Biochemist: The target is a GGDEF domain-containing protein from the Microgenomates group, possibly just one domain of it. The site is an exposed strand edge flanked by helices, and the binder has 69 residues.

Target sequence: MSNEIPRVPEIQPEKQWFEIVKELIKVKAELQKTQESLQKAQADSARLEKEATINEVSGLPNRRGLTRYIEKMRKQFMRSRDPDYNVVLLYGDIAGLKAINETYGDNAGNTIIKRVGELLSDSVRPEDMVANPWGDTYLIILPTSRQKAASTVQYRLTNKINQTTIEVEDKTKSSREITAHLHLN

Starting binder: MSRRRRRRRRRRGGFYELSFTPREYLALERGEIPPDFSRKELRVFRALQRGDMDEFFDALDDAMDDDDD

Structural biologist: Every structure and outcome here is computed, with a modelled interface standing in for an assay. The binder's strand pairs with target Val87 to Tyr91, while its helices cover a face including target Ile70, Phe77 and Leu139.

Biochemist: How would you classify the binder variant p.Ser19Pro/p.Phe57Leu?

Structural biologist: Strongly affinity-reducing, by prediction, with no reliable placement on the target. Binder Ser19 lies in the strand against target Val88, and Phe57 in the third helix against target Arg63, Tyr91 and Trp134, among others. Proline may distort the strand, but this round cannot separate the replacements.

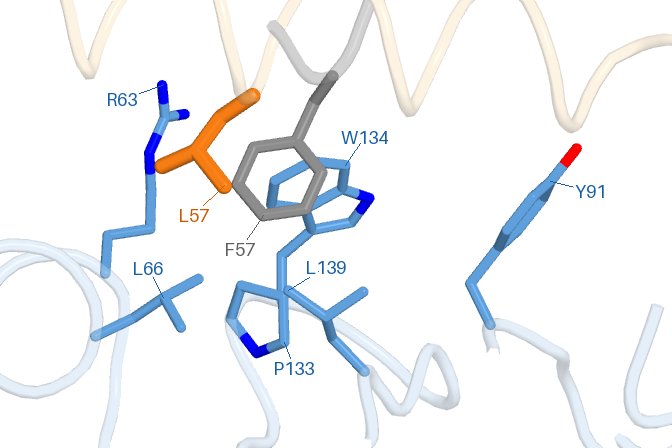
The p.Phe57Leu replacement, old side chain gray and new orange, with target residues including Arg63, Tyr91 and Trp134 in blue. Each close-up shows one of several predicted models, with close polar atoms joined by dashes; only those that persist from model to model count as bonds in the text.

Biochemist: Would p.Arg11Lys/p.Gly13Asn/p.Phe57Leu bind any differently from the start?

Structural biologist: Yes, more strongly in the prediction, so it becomes the current lead. In the binder's loop, Lys11 only grazes the target, while Asn13 adds packing on target Gln154 and Tyr155 and a backbone hydrogen bond to Thr158. Leu57 covers less than phenylalanine, keeping target Arg63 and Pro133. No single replacement earns the credit, but Pro19 now looks like the earlier culprit.

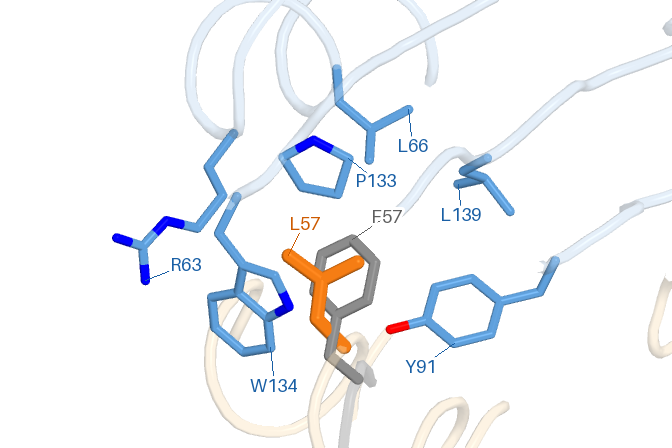
The p.Phe57Leu replacement near target Arg63, Pro133 and Trp134.

Biochemist: Does p.Lys11Arg/p.Asn13Gly/p.Glu29Ala bind more tightly or more loosely than the current lead?

Structural biologist: More loosely, the prediction says. Arg11 stays peripheral, and Gly13 keeps the bond to target Thr158 but loses asparagine's packing. In the binder's first helix, Ala29 gives up glutamate's salt bridge with target Arg74. Either loss could matter.

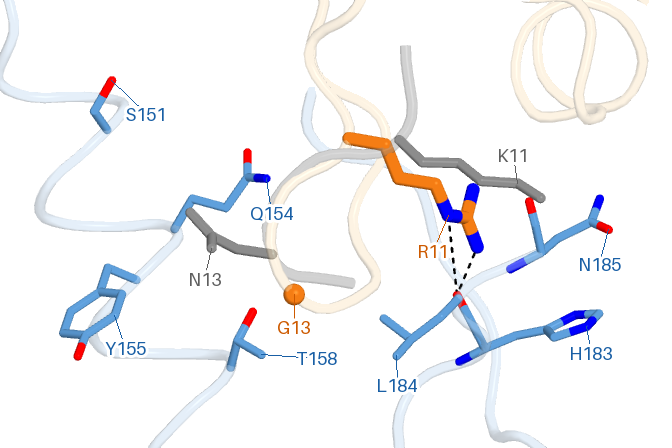
The p.Lys11Arg/p.Asn13Gly replacements near target Gln154, Tyr155 and Thr158.

Biochemist: How does p.Tyr16Glu/p.Met64Ile classify?

Structural biologist: As sharply affinity-reducing in the model, which cannot place it convincingly. Both original residues meet target Tyr91, Tyr16 through strand pairing and Met64 through packing from the third helix. Glutamate favors strands less, and branched isoleucine may fit poorly; either could be responsible.

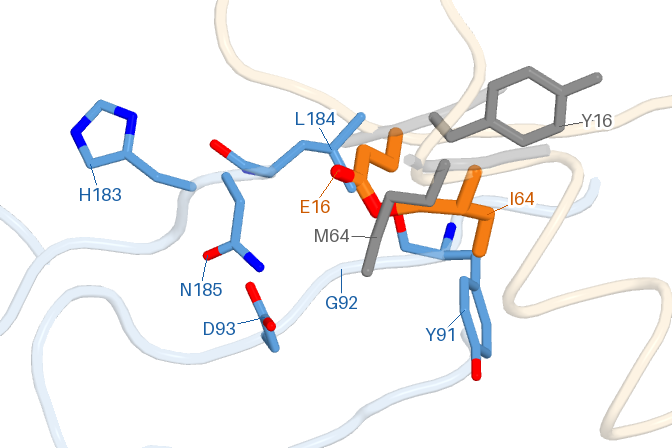
The p.Tyr16Glu/p.Met64Ile replacements, laid onto the earlier pose, near target Tyr91 and Asp93.

Biochemist: Would p.Pro22Leu/p.Gln49Val change binding?

Structural biologist: Yes, it is predicted to bind more strongly and becomes the current lead. Leu22, opening the first helix, keeps proline's packing on target Phe77 and Pro83 and adds a backbone hydrogen bond with Tyr85, plausibly using the amide hydrogen that proline lacks. Binder Tyr25 also gains a hydrogen bond to target Arg74. Neither residue at 49, in the second helix, makes lasting contact, though an indirect contribution is possible.

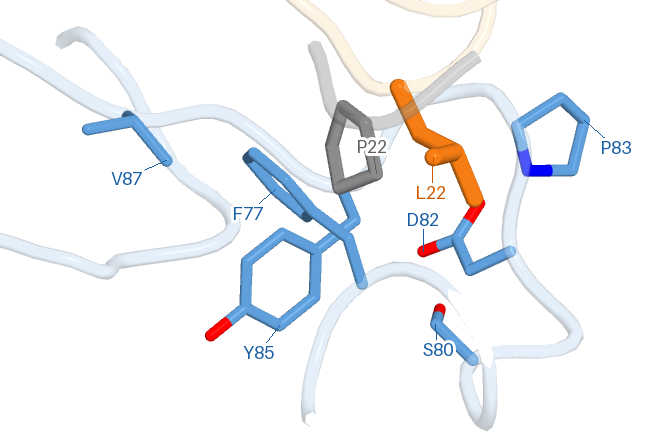
The p.Pro22Leu replacement near target Phe77, Pro83 and Tyr85.

Biochemist: Is p.Leu18Ile/p.Asp67Ala/p.Asp68Glu tighter or looser?

Structural biologist: Neither; predicted binding is about equal, so the current lead stays. Ile18 preserves the strand's backbone bond with target Leu89 and adds packing there. In the previously detached tail, Ala67 remains free and Glu68 reaches target Asn185, without evident benefit.

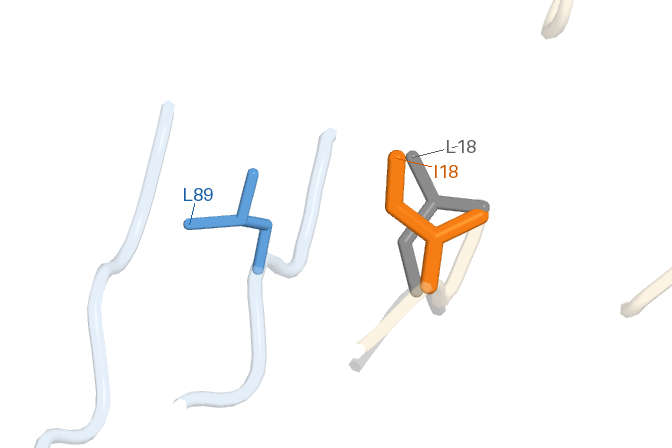
The p.Leu18Ile replacement beside target Leu89.

Biochemist: What class does p.Glu17Ala/p.Leu18Phe fall into?

Structural biologist: Affinity-reducing, as computed. Binder Glu17 lies across target Val88 and Leu90, and alanine seems too short to replace that packing. Phe18 keeps the backbone bond and packs on target Leu89, but its bulk might shift the binder, whose Glu29 loses the salt bridge with target Arg74.

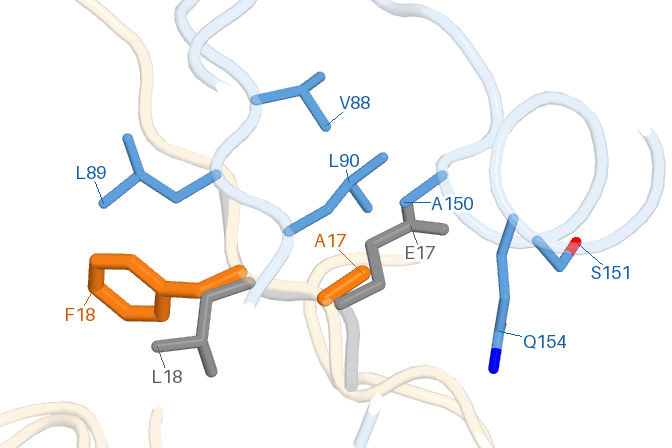
The p.Glu17Ala/p.Leu18Phe replacements near target Val88, Leu89 and Leu90.

Biochemist: Would p.Met64Lys/p.Asp68Glu make a difference?

Structural biologist: Essentially none is predicted, and neither is kept. Lys64 packs on target Tyr91 as methionine does and adds a salt bridge with Asp93, perhaps too exposed to water to help. Glu68 has no stable partner.

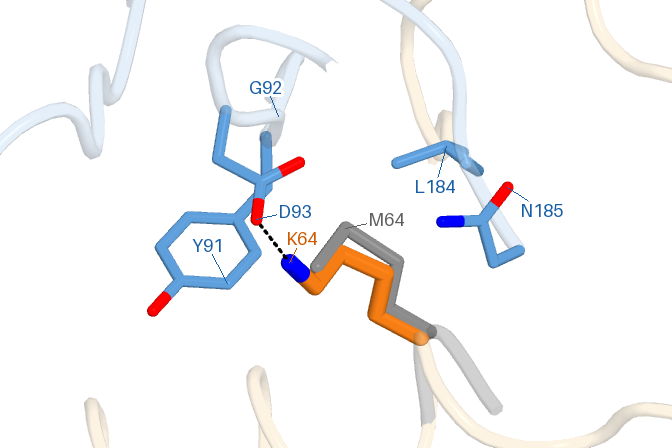
The p.Met64Lys replacement near target Tyr91 and Asp93.

Biochemist: Does p.Phe15Thr/p.Thr21Ile tighten or loosen binding?

Structural biologist: It loosens predicted binding greatly, leaving no trustworthy pose. Binder Phe15, just before the strand, fills a largely hydrophobic pocket lined by target Leu90, Leu120, Ile140, Leu157 and Leu182. Small, polar threonine probably cannot fill it. Ile21 also removes the strand threonine lying against target Asp84, so the blame is uncertain.

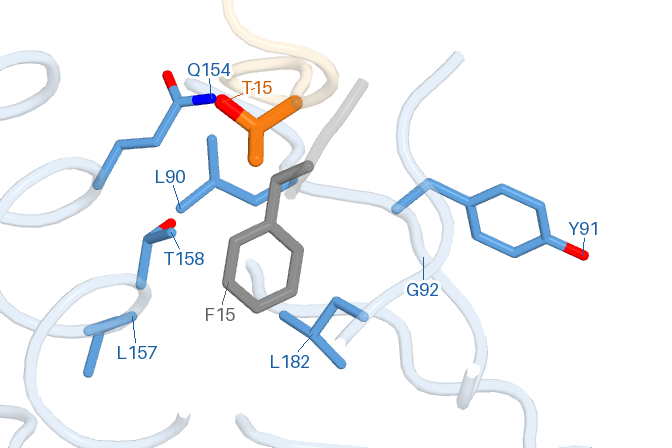
The p.Phe15Thr replacement, laid onto the earlier pose, near target Leu90, Leu157 and Leu182.

Biochemist: How would you classify p.Lys11Arg/p.Leu22Arg?

Structural biologist: Neutral by prediction, so the current lead stands. Position 11 still only brushes the target. Arg22 retains the packing on target Phe77 and Pro83 and the backbone bond with Tyr85, suggesting that leucine itself is not essential.

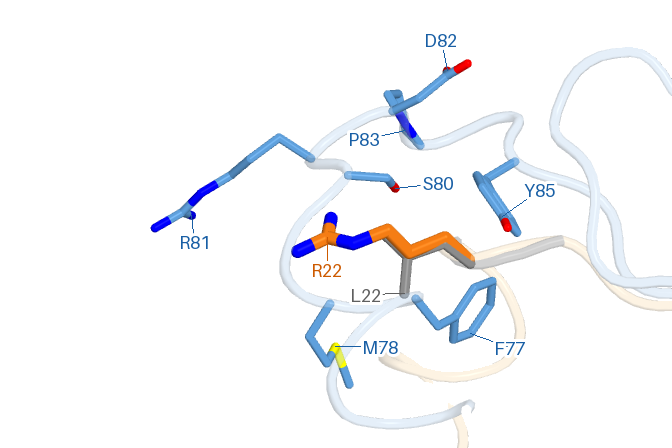
The p.Leu22Arg replacement near target Phe77, Pro83 and Tyr85.

Biochemist: Would p.Phe15Leu/p.Leu57Phe bind differently?

Structural biologist: Yes, far more weakly in the model. Leu15 loses the pocket and packs only on target Leu184. Phe57 keeps leucine's contacts and adds target Leu66. Since the starting design accommodates Phe57, the likelier cause is Leu15: hydrophobicity alone seems insufficient in that pocket.

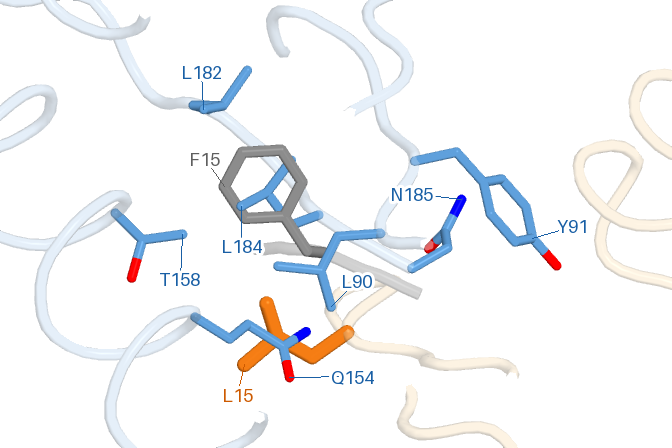
The p.Phe15Leu replacement near target Leu90, Leu182 and Leu184.

Biochemist: Is p.Arg10Phe/p.Tyr25Met tighter or looser?

Structural biologist: Looser, as modelled. Loop position 10 goes from no regular contact to skimming target Gln154. Met25, in the first helix, keeps target Phe77 and gains Met78, but loses tyrosine's packing and hydrogen bond with Arg74, which plausibly explains the decline.

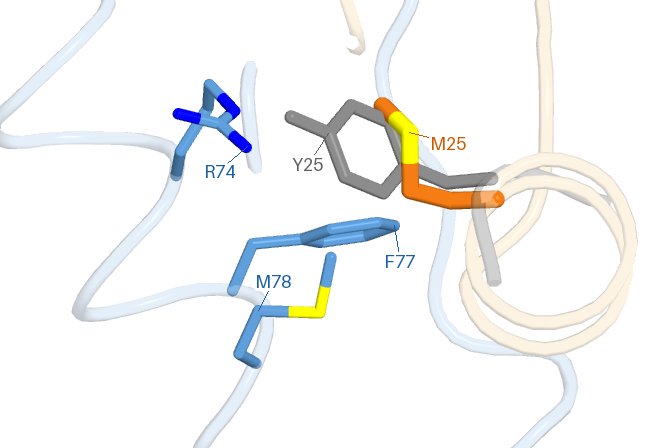
The p.Tyr25Met replacement near target Arg74, Phe77 and Met78.

Biochemist: Where does p.Leu18Gln/p.Phe56Tyr fall?

Structural biologist: It is predicted to be strongly affinity-reducing. Gln18 keeps the backbone bond with target Leu89. Tyr56, in the third helix, retains phenylalanine's contact with target Leu89 but loses Leu139. Both bring polar groups to a greasy patch, where shedding water is probably costly.

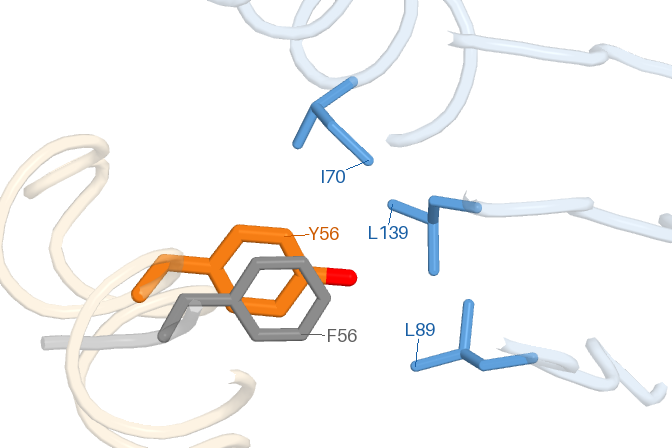
The p.Phe56Tyr replacement near target Ile70, Leu89 and Leu139.

Biochemist: Would p.Gly14Met/p.Glu17Asp alter binding?

Structural biologist: Yes, predicted binding weakens. Met14 packs on target His183, where the loop glycine makes only glancing contact. Asp17 trades target Val88 and Leu90 for Ala150 and a hydrogen bond to Gln154. As with alanine, shortening may hurt, though losing glycine's flexibility could too.

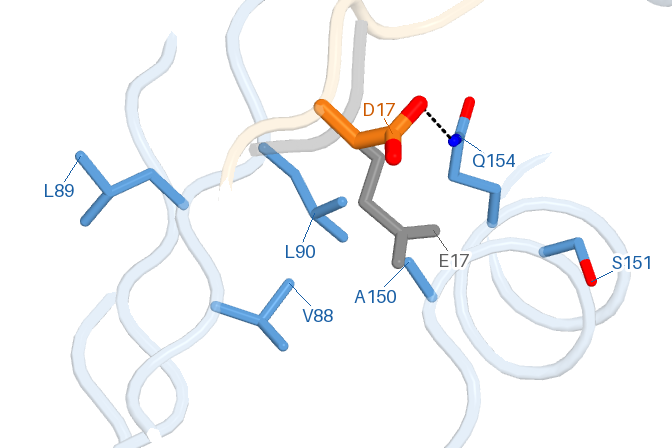
The p.Glu17Asp replacement near target Val88, Leu90, Ala150 and Gln154.

Biochemist: Does p.Glu17Gln/p.Leu22Arg bind more tightly or more loosely?

Structural biologist: Neither; it is expected to bind about as well and is not adopted. Gln17 preserves the packing on target Val88 and Leu90, suggesting that length matters more than charge. Arg22 adds hydrogen bonds to the backbone of target Phe77 and Ser80, with no net gain.

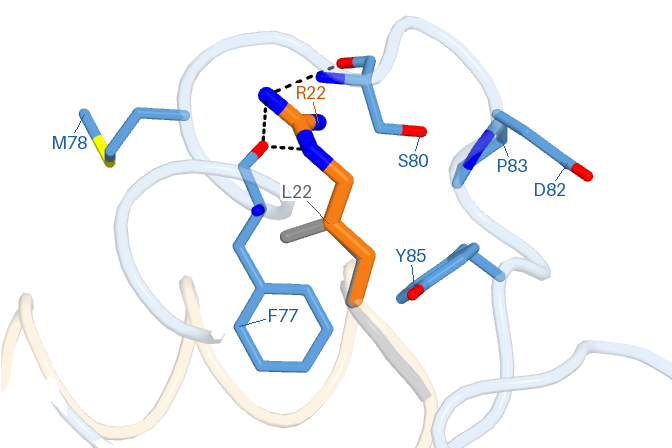
The p.Leu22Arg replacement near target Phe77, Ser80 and Tyr85.

Biochemist: How would you classify p.Arg7Phe/p.Arg8Lys/p.Phe45Glu?

Structural biologist: Strongly affinity-reducing, by prediction, and the contacts explain little. Loop positions 7 and 8 start without firm partners; Phe7 gains none, and Lys8 hydrogen-bonds to target Ser151. Glu45 loses only phenylalanine's light touch on target Leu89, but a charge in the second helix might disturb the binder's core.

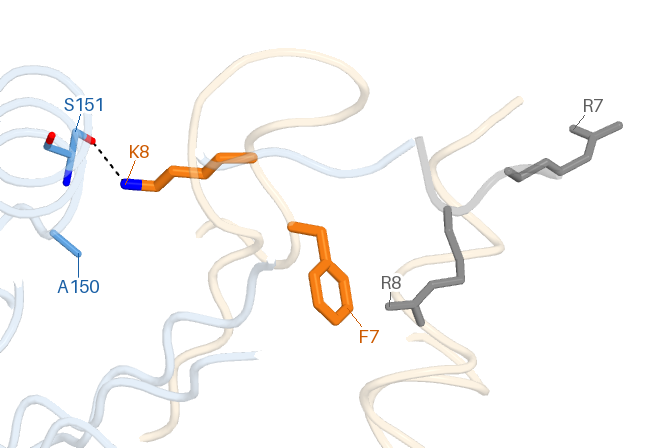
The p.Arg7Phe/p.Arg8Lys replacements near target Ala150 and Ser151, with the old binder laid onto the new pose.

Biochemist: Which design comes out best overall?

Structural biologist: The one carrying p.Arg11Lys/p.Gly13Asn/p.Pro22Leu/p.Gln49Val/p.Phe57Leu. It is predicted to bind far better than the start, with a confidently modelled interface.

Final binder: MSRRRRRRRRKRNGFYELSFTLREYLALERGEIPPDFSRKELRVFRALVRGDMDEFLDALDDAMDDDDD

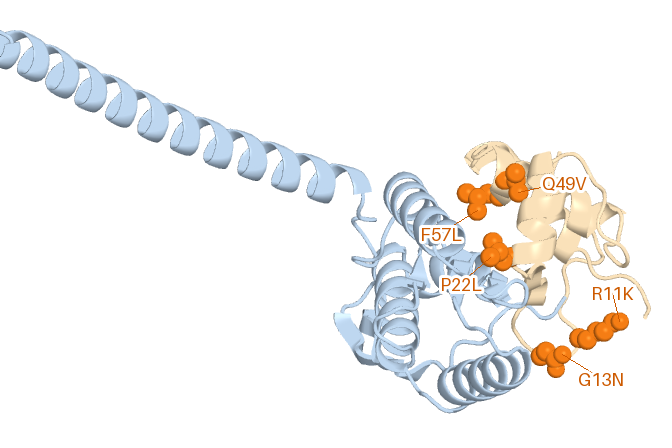
The final complex, target pale blue and binder pale orange, with side chains that differ from the start as orange spheres.

Biochemist: What does this target want from a binder?

Structural biologist: The predictions favor phenylalanine at binder position 15 for the hydrophobic pocket, followed by an unbroken strand pairing with target Val87, Leu89 and Tyr91. They favor glutamate or glutamine at 17, leucine or isoleucine at 18, and leucine or arginine at 22, bonding through the backbone to target Tyr85. Binder Tyr25 and Glu29 suit target Arg74, while Phe56 and Leu57 supply nonpolar packing.

They disfavor proline in the strand, smaller side chains at 15 or 17, and probably polar groups at 18, 45 or 56. Extra contacts at the margins bring little predicted benefit. Because every round combines replacements, each single-position preference remains an inference.